# Design review: a nanobody against a Cupriavidus ArsR family regulator

The target was an ArsR family transcriptional regulator from Cupriavidus.

Target sequence: MADDDNQSDDSNRNEDADDDLDPVLGAILQTLWDHTRSVAAQPEAAAKDLSLARLSKRASVQMSVLRRMLTQLSEADLVVTAMEEDGRGTARLTEEGEALCGQLFGEGEEGQDNQTVH

Starting nanobody (VHH), numbered sequentially along the chain: QWQLVESGGGLVQAGGSLRLSCTASGFTISNFFLGWYRQTAGNEREWVALINTDGDSTYADSVKGRFTISRDNAKNTVYLQMNSLKPEDTAVYYCTARDLSLRRLLRKYWGQGTPVTVSS

All structures and binding outcomes here were predicted by computation, and none was measured.

## 1. D56S/S57T

Binder D56 and S57, neighbors in CDR2, each only grazed target Q103. Replacing both left the ranking about level, so the starting design remained the current lead. S56 still grazed Q103, T57 made no consistent contact, and binder D61 lost its backbone hydrogen bond to target E95. Neither original side chain appeared to contribute much.

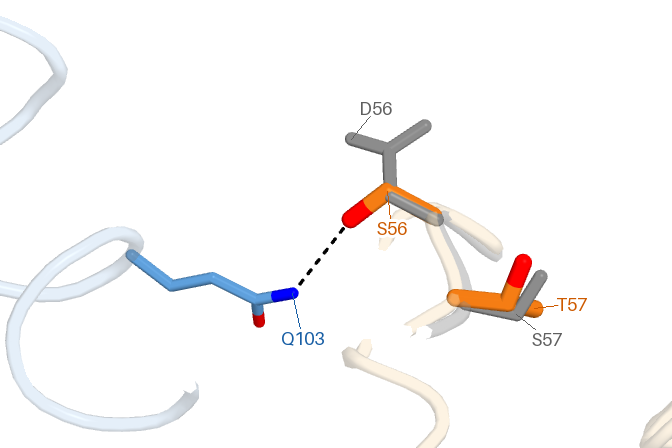
D56S/S57T near target Q103, with the old binder laid onto the new pose, old side chains in gray, new ones in orange and the target residue in blue. Throughout, dashed lines are the polar contacts of just the one model drawn; a bond that most other predictions lack is treated as absent in the text.

## 2. S101T

In CDR3, binder S101 had no lasting contact with the target. Threonine, which adds a methyl group, was expected neither to help nor to hurt. The pose shifted and T101 settled against target E15, but a small contact with a flexible, charged side chain probably offered little.

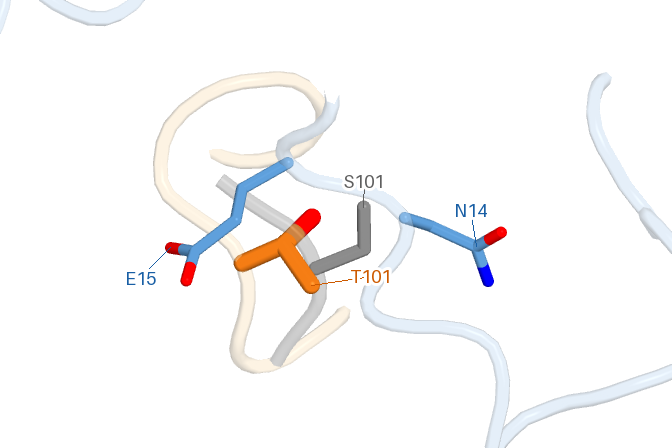
S101T with target N14 and E15, the old binder overlaid on the new pose.

## 3. L106A

Binder L106 in CDR3 rested on a largely nonpolar helical patch formed by target L25, Q72, L73 and A76. Cutting it back to alanine was computed to be roughly neutral. A106 retained only a light touch on A76, suggesting that the leucine's bulk mattered less than its contacts implied.

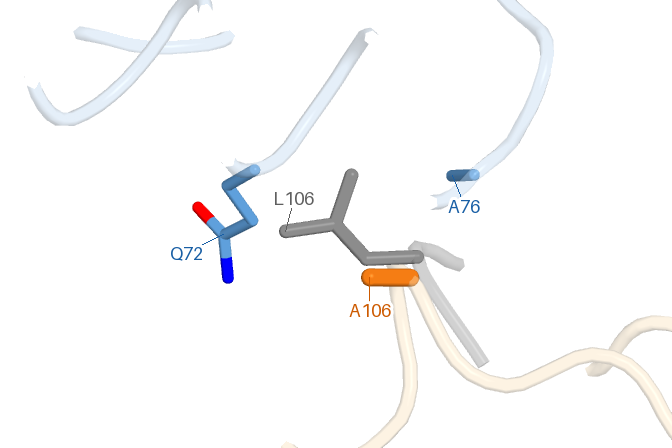
L106A beside target Q72 and A76, with the binders superimposed.

## 4. L102W

Binder L102, also in CDR3, lay along target loop residues D20, L21 and D22. With tryptophan there, the candidate ranked alongside the current lead. W102 packed only against D22, and this acidic loop seemed to offer no pocket that would reward a large ring.

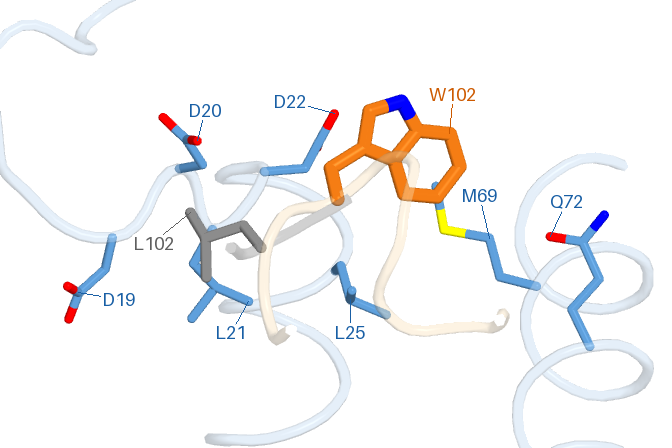
L102W among target D19 to D22, L25, M69 and Q72.

## 5. N52V

In CDR2, binder N52 both hydrogen-bonded to target Q103 and leaned against it. Valine was predicted to leave binding about unchanged. V52 had no stable contact, binder W47 lost its packing with target E96 and A99, and binder T58 lost its packing with A99. The contacts did not explain why these losses cost so little.

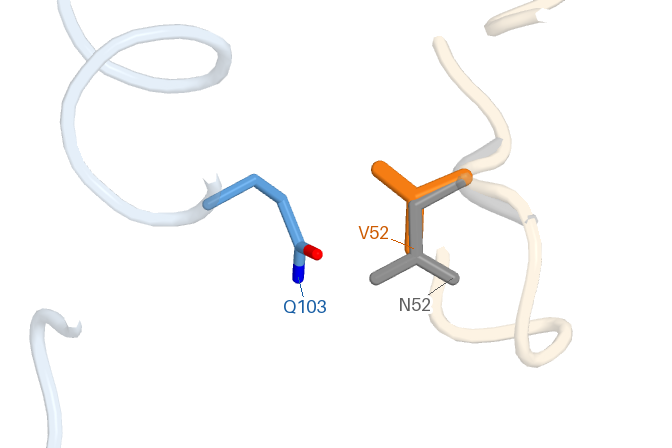
N52V and target Q103, with the old binder placed on the new pose.

## 6. L105I

Binder L105 in CDR3 brushed target L21 and L100. Its isomer isoleucine made no clear difference to the ranking. I105 instead skimmed target L25 and L78, while binder R98 gained packing against target L100 and binder D61 lost its backbone hydrogen bond to target E95. One marginal nonpolar fit had apparently been traded for another.

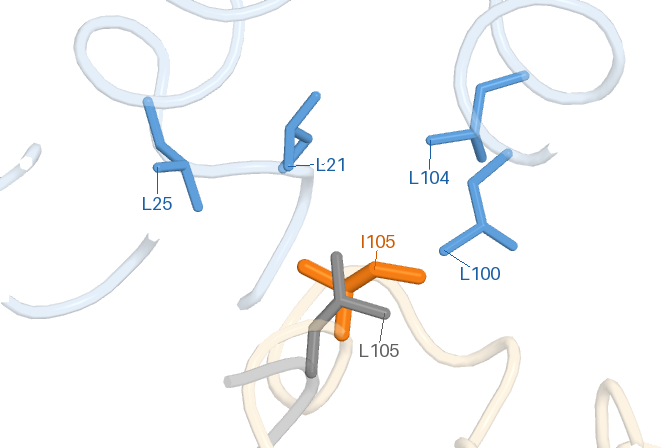
L105I with target L21, L25, L100 and L104.

## 7. N52Q/L106Y

This candidate lengthened binder N52, the hydrogen-bond partner of target Q103, and put a ring in place of binder L106, which lay on target L25, Q72, L73 and A76. It ranked lower than the current lead.

Q52 lost the hydrogen bond and only brushed target A99, while Y106 still covered L25, L73 and A76. Binder L50 gained packing with target E96, and binder W47 lost it with A99. The longer amide may have fitted poorly, or tyrosine may have been too bulky for the patch, but neither replacement was tested alone.

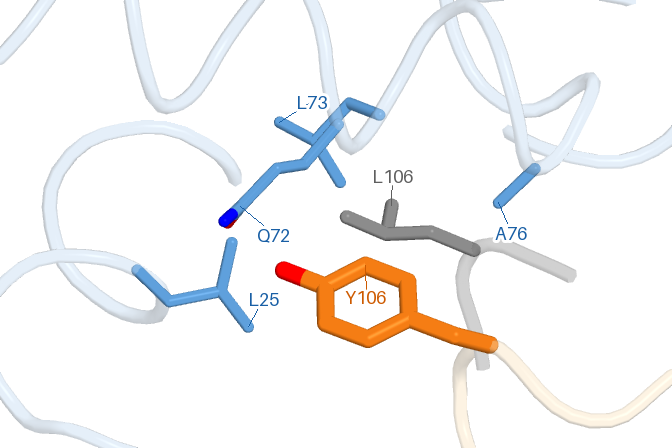
L106Y against target L25, Q72, L73 and A76.

## 8. L102V

Valine shortened binder L102, the CDR3 side chain lying across target D20, L21 and D22. The computed effect was negligible. Like tryptophan, V102 kept its packing only with D22. Similar results from such different sizes suggested that this position was loosely constrained.

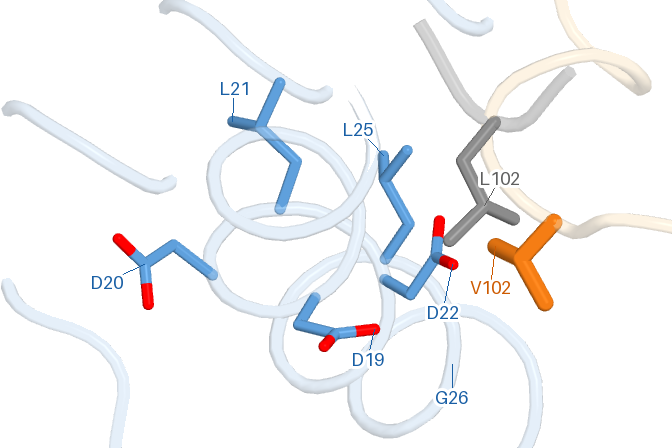
L102V near target D19 to D22, L25 and G26.

## 9. L50N/L106H

Two binder leucines became polar: L50 in CDR2, which sat against target A99 and L100, and L106, which covered target L25, Q72, L73 and A76. The pair was predicted to diminish binding. N50 made only glancing contact with target E96 and Q103, as did H106 with Q72 and A76. Loss of nonpolar packing was a plausible cause, though each replacement's share was unknown.

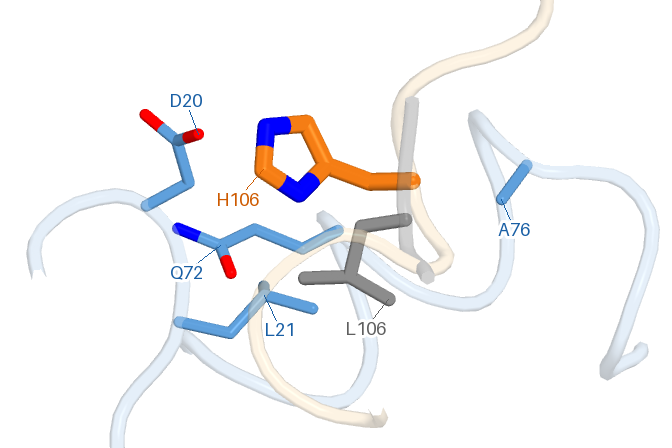
L106H with target D20, L21, Q72 and A76, the two binders overlaid.

## 10. L102M/L105I

Within CDR3, binder L102 lay on target D20, L21 and D22, and binder L105 lightly touched target L21 and L100. The double replacement ranked about even with the current lead. M102 reached target D22, G26 and F105, while binder I105 and R98 both packed against target L100. The new contacts may simply have offset those surrendered along the loop.

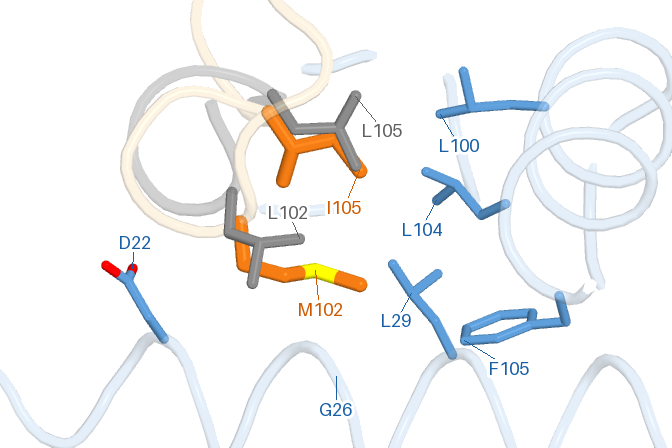
L102M/L105I in overlay, with target D22, G26, L29, L100, L104 and F105.

## 11. L106M

Methionine took the place of binder L106 on the patch of target L25, Q72, L73 and A76. No appreciable change in binding was predicted. M106 held on to L25, Q72 and L73, consistent with a flexible nonpolar chain of similar size standing in for leucine.

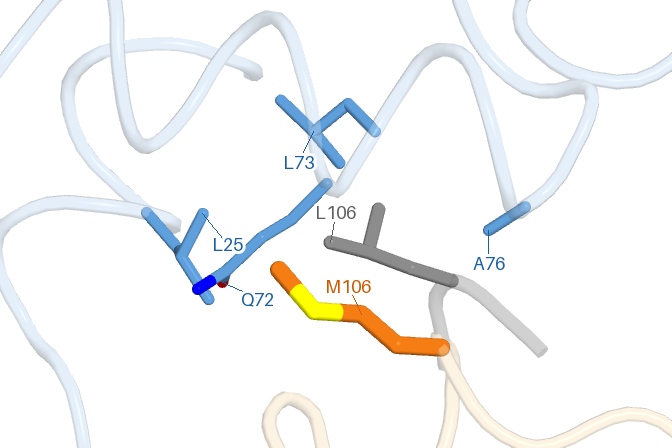
L106M beside target L25, Q72, L73 and A76.

## 12. L102F

Binder L102, in contact with target D20, L21 and D22, became phenylalanine. This was computed to be neither favorable nor unfavorable. F102 rested on target D22 and L25, so the ring found a nonpolar partner, but apparently one worth no more than the loop contacts it gave up.

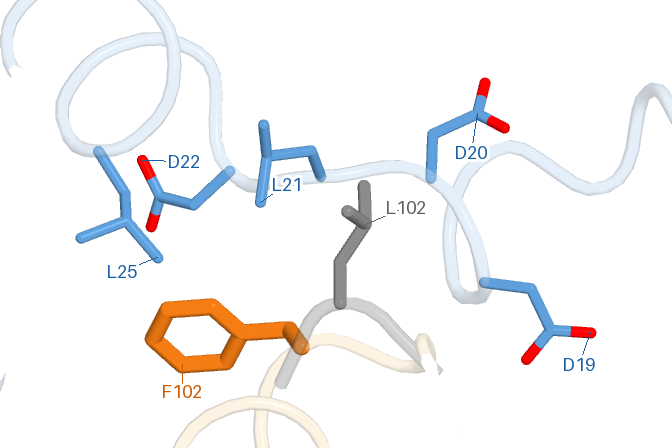
L102F with target D19 to D22 and L25.

## 13. S57Y

In CDR2, binder S57 was only just within reach of target Q103. The much larger tyrosine left the ranking essentially where it was. In a shifted pose, Y57 skimmed target Q103 and G111, and binder D61 lost its backbone hydrogen bond to target E95. The position was probably too peripheral to bury a ring.

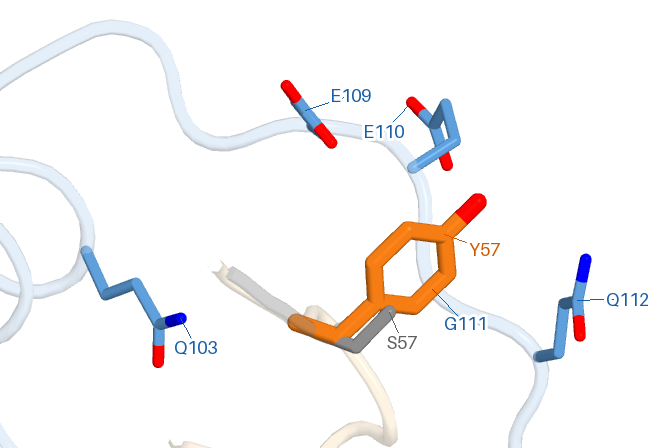
S57Y near target Q103 and E109 to Q112, with the binders superimposed.

## 14. L106R

Arginine brought a positive charge to binder position 106, where leucine had packed against target L25, Q72, L73 and A76. The replacement was expected to hurt, and the starting design stayed the current lead. R106 made no persistent target contact. Since alanine had been tolerated, lost packing alone seemed an insufficient explanation. More likely, a long, charged side chain was ill suited to this mostly nonpolar patch.

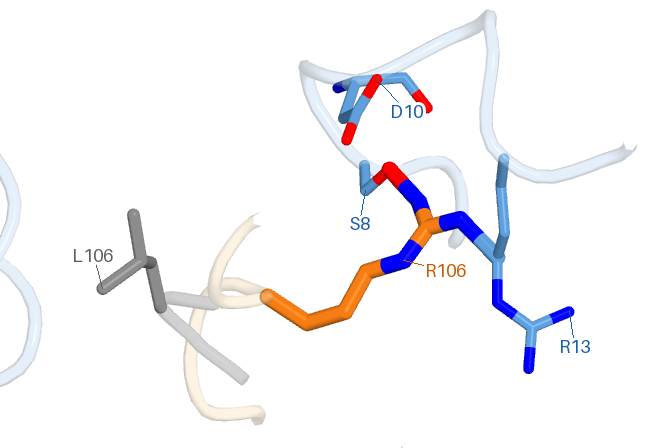
L106R with target S8, D10 and R13, the old binder overlaid on the new pose.

## 15. T58S

Binder T58 in CDR2 packed against target A99 and hydrogen-bonded to target Q103. Serine, which keeps the hydroxyl but lacks the methyl group, ranked higher, and T58S was carried forward in the current lead.

S58 preserved the hydrogen bond but no longer packed against A99. The smaller side chain may have let the hydroxyl or its neighbors settle more comfortably against the helix, although the contacts alone did not account for the gain.

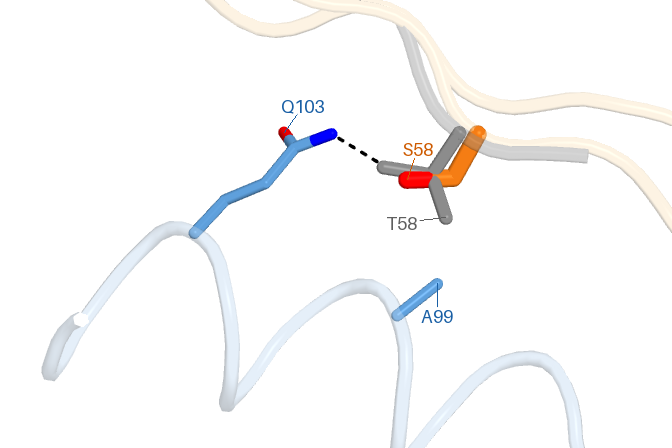
T58S beside target A99 and Q103.

## 16. L102I/R103Y

In the current lead, now carrying S58, binder L102 only grazed target L25 and G26. Its CDR3 neighbor R103 hydrogen-bonded to the backbone of target A17, packed against target D18 and D19, and formed a salt bridge with D18. Replacing both was predicted to have little effect on binding, and neither replacement was kept.

I102 brushed target D20, Y103 packed against it, and binder S58 gained packing with target A99. The lost salt bridge may have been worth little, as is common for charge pairs exposed to water, or the new packing may have compensated.

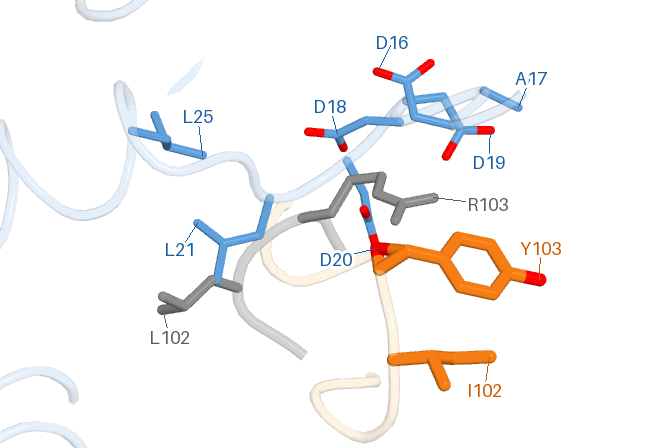
L102I/R103Y along target D16 to L21 and L25.

## 17. N52F

Phenylalanine replaced binder N52, whose small amide lay against target Q103 and hydrogen-bonded to it. The candidate ranked far lower than the current lead. It could not be placed reliably on the target, so no new contacts could be assigned. Because valine had lost the same hydrogen bond without a clear penalty, the ring's bulk was the likelier problem.

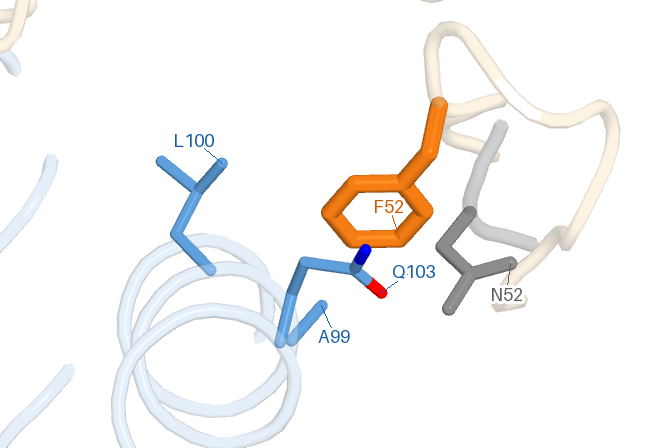
N52F with target A99, L100 and Q103.

## 18. R98L/L102R

This candidate swapped an arginine and a leucine within CDR3. Binder R98 had packed against target L78, hydrogen-bonded to the backbone of target A76 and formed a salt bridge with target E96. Binder L102 had only skimmed target L25 and G26. The pair was computed to be favorable and became part of the current lead.

The pose shifted, with L98 keeping the L78 contact but giving up the polar ones. R102 packed against target D22 and P23, and its backbone hydrogen-bonded to the backbones of target D18 and D20. Binder L100 gained packing with target L21 and L100, as did binder S101 with target D19. Binder D61 lost its backbone hydrogen bond to target E95, but also its close approach to that like charge.

The gain plausibly came from a closer fit of CDR3 along the target's acidic loop, perhaps with less repulsion at D61. Arginine's charge may have suited that loop, although R102 formed no salt bridge. Neither replacement could be credited separately.

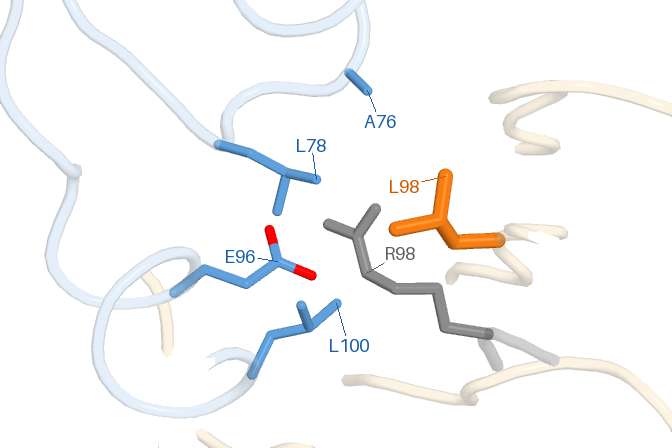
R98L among target A76, L78, E96 and L100.

## The final design

The best design was T58S/R98L/L102R, which ranked far higher than the start and had a confidently predicted interface.

Final sequence: QWQLVESGGGLVQAGGSLRLSCTASGFTISNFFLGWYRQTAGNEREWVALINTDGDSSYADSVKGRFTISRDNAKNTVYLQMNSLKPEDTAVYYCTALDLSRRRLLRKYWGQGTPVTVSS

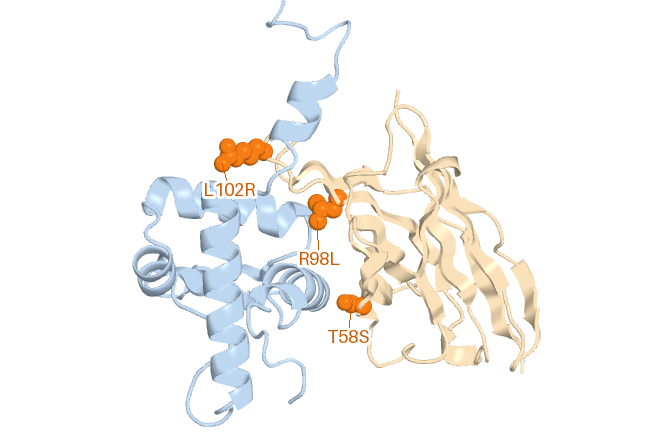
The whole final complex, with the target in pale blue, the binder in pale orange and the side chains of T58S/R98L/L102R as orange spheres.

## What the predictions favored

Along the target helix from E95 to L104, the predictions favored nonpolar packing edged by small polar groups. Binder F33, W47 and L50 together covered target A99, L100 and L104, while binder N52, S58 and the D56 backbone hydrogen-bonded to target Q103. Serine over threonine at 58 was the only gain traced to a single replacement. Binder Y37 hydrogen-bonded to target E96, and binder K108 formed salt bridges with target D77 and E96. F33, Y37, W47 and K108 were never varied, so their importance was inferred from contacts alone.

In CDR3, the favored arrangement put leucines against nonpolar target side chains: binder L98 on L78, binder L100 on target L21 and L100, binder L105 on M69, and binder L106 on L25 and L73. Alanine and methionine also served at 106. At binder position 102, exchanging one hydrophobic side chain for another brought no gain, whereas arginine, together with L98, was predicted to boost binding.

The predictions argued most clearly against phenylalanine at binder position 52 and arginine at 106. N52Q/L106Y and L50N/L106H were also unfavorable, though tested only as pairs. Overall, they favored a binder with compact side chains at 52 and 58, leucine retained at 50, a small or medium nonpolar residue at 106, and L98 paired with R102.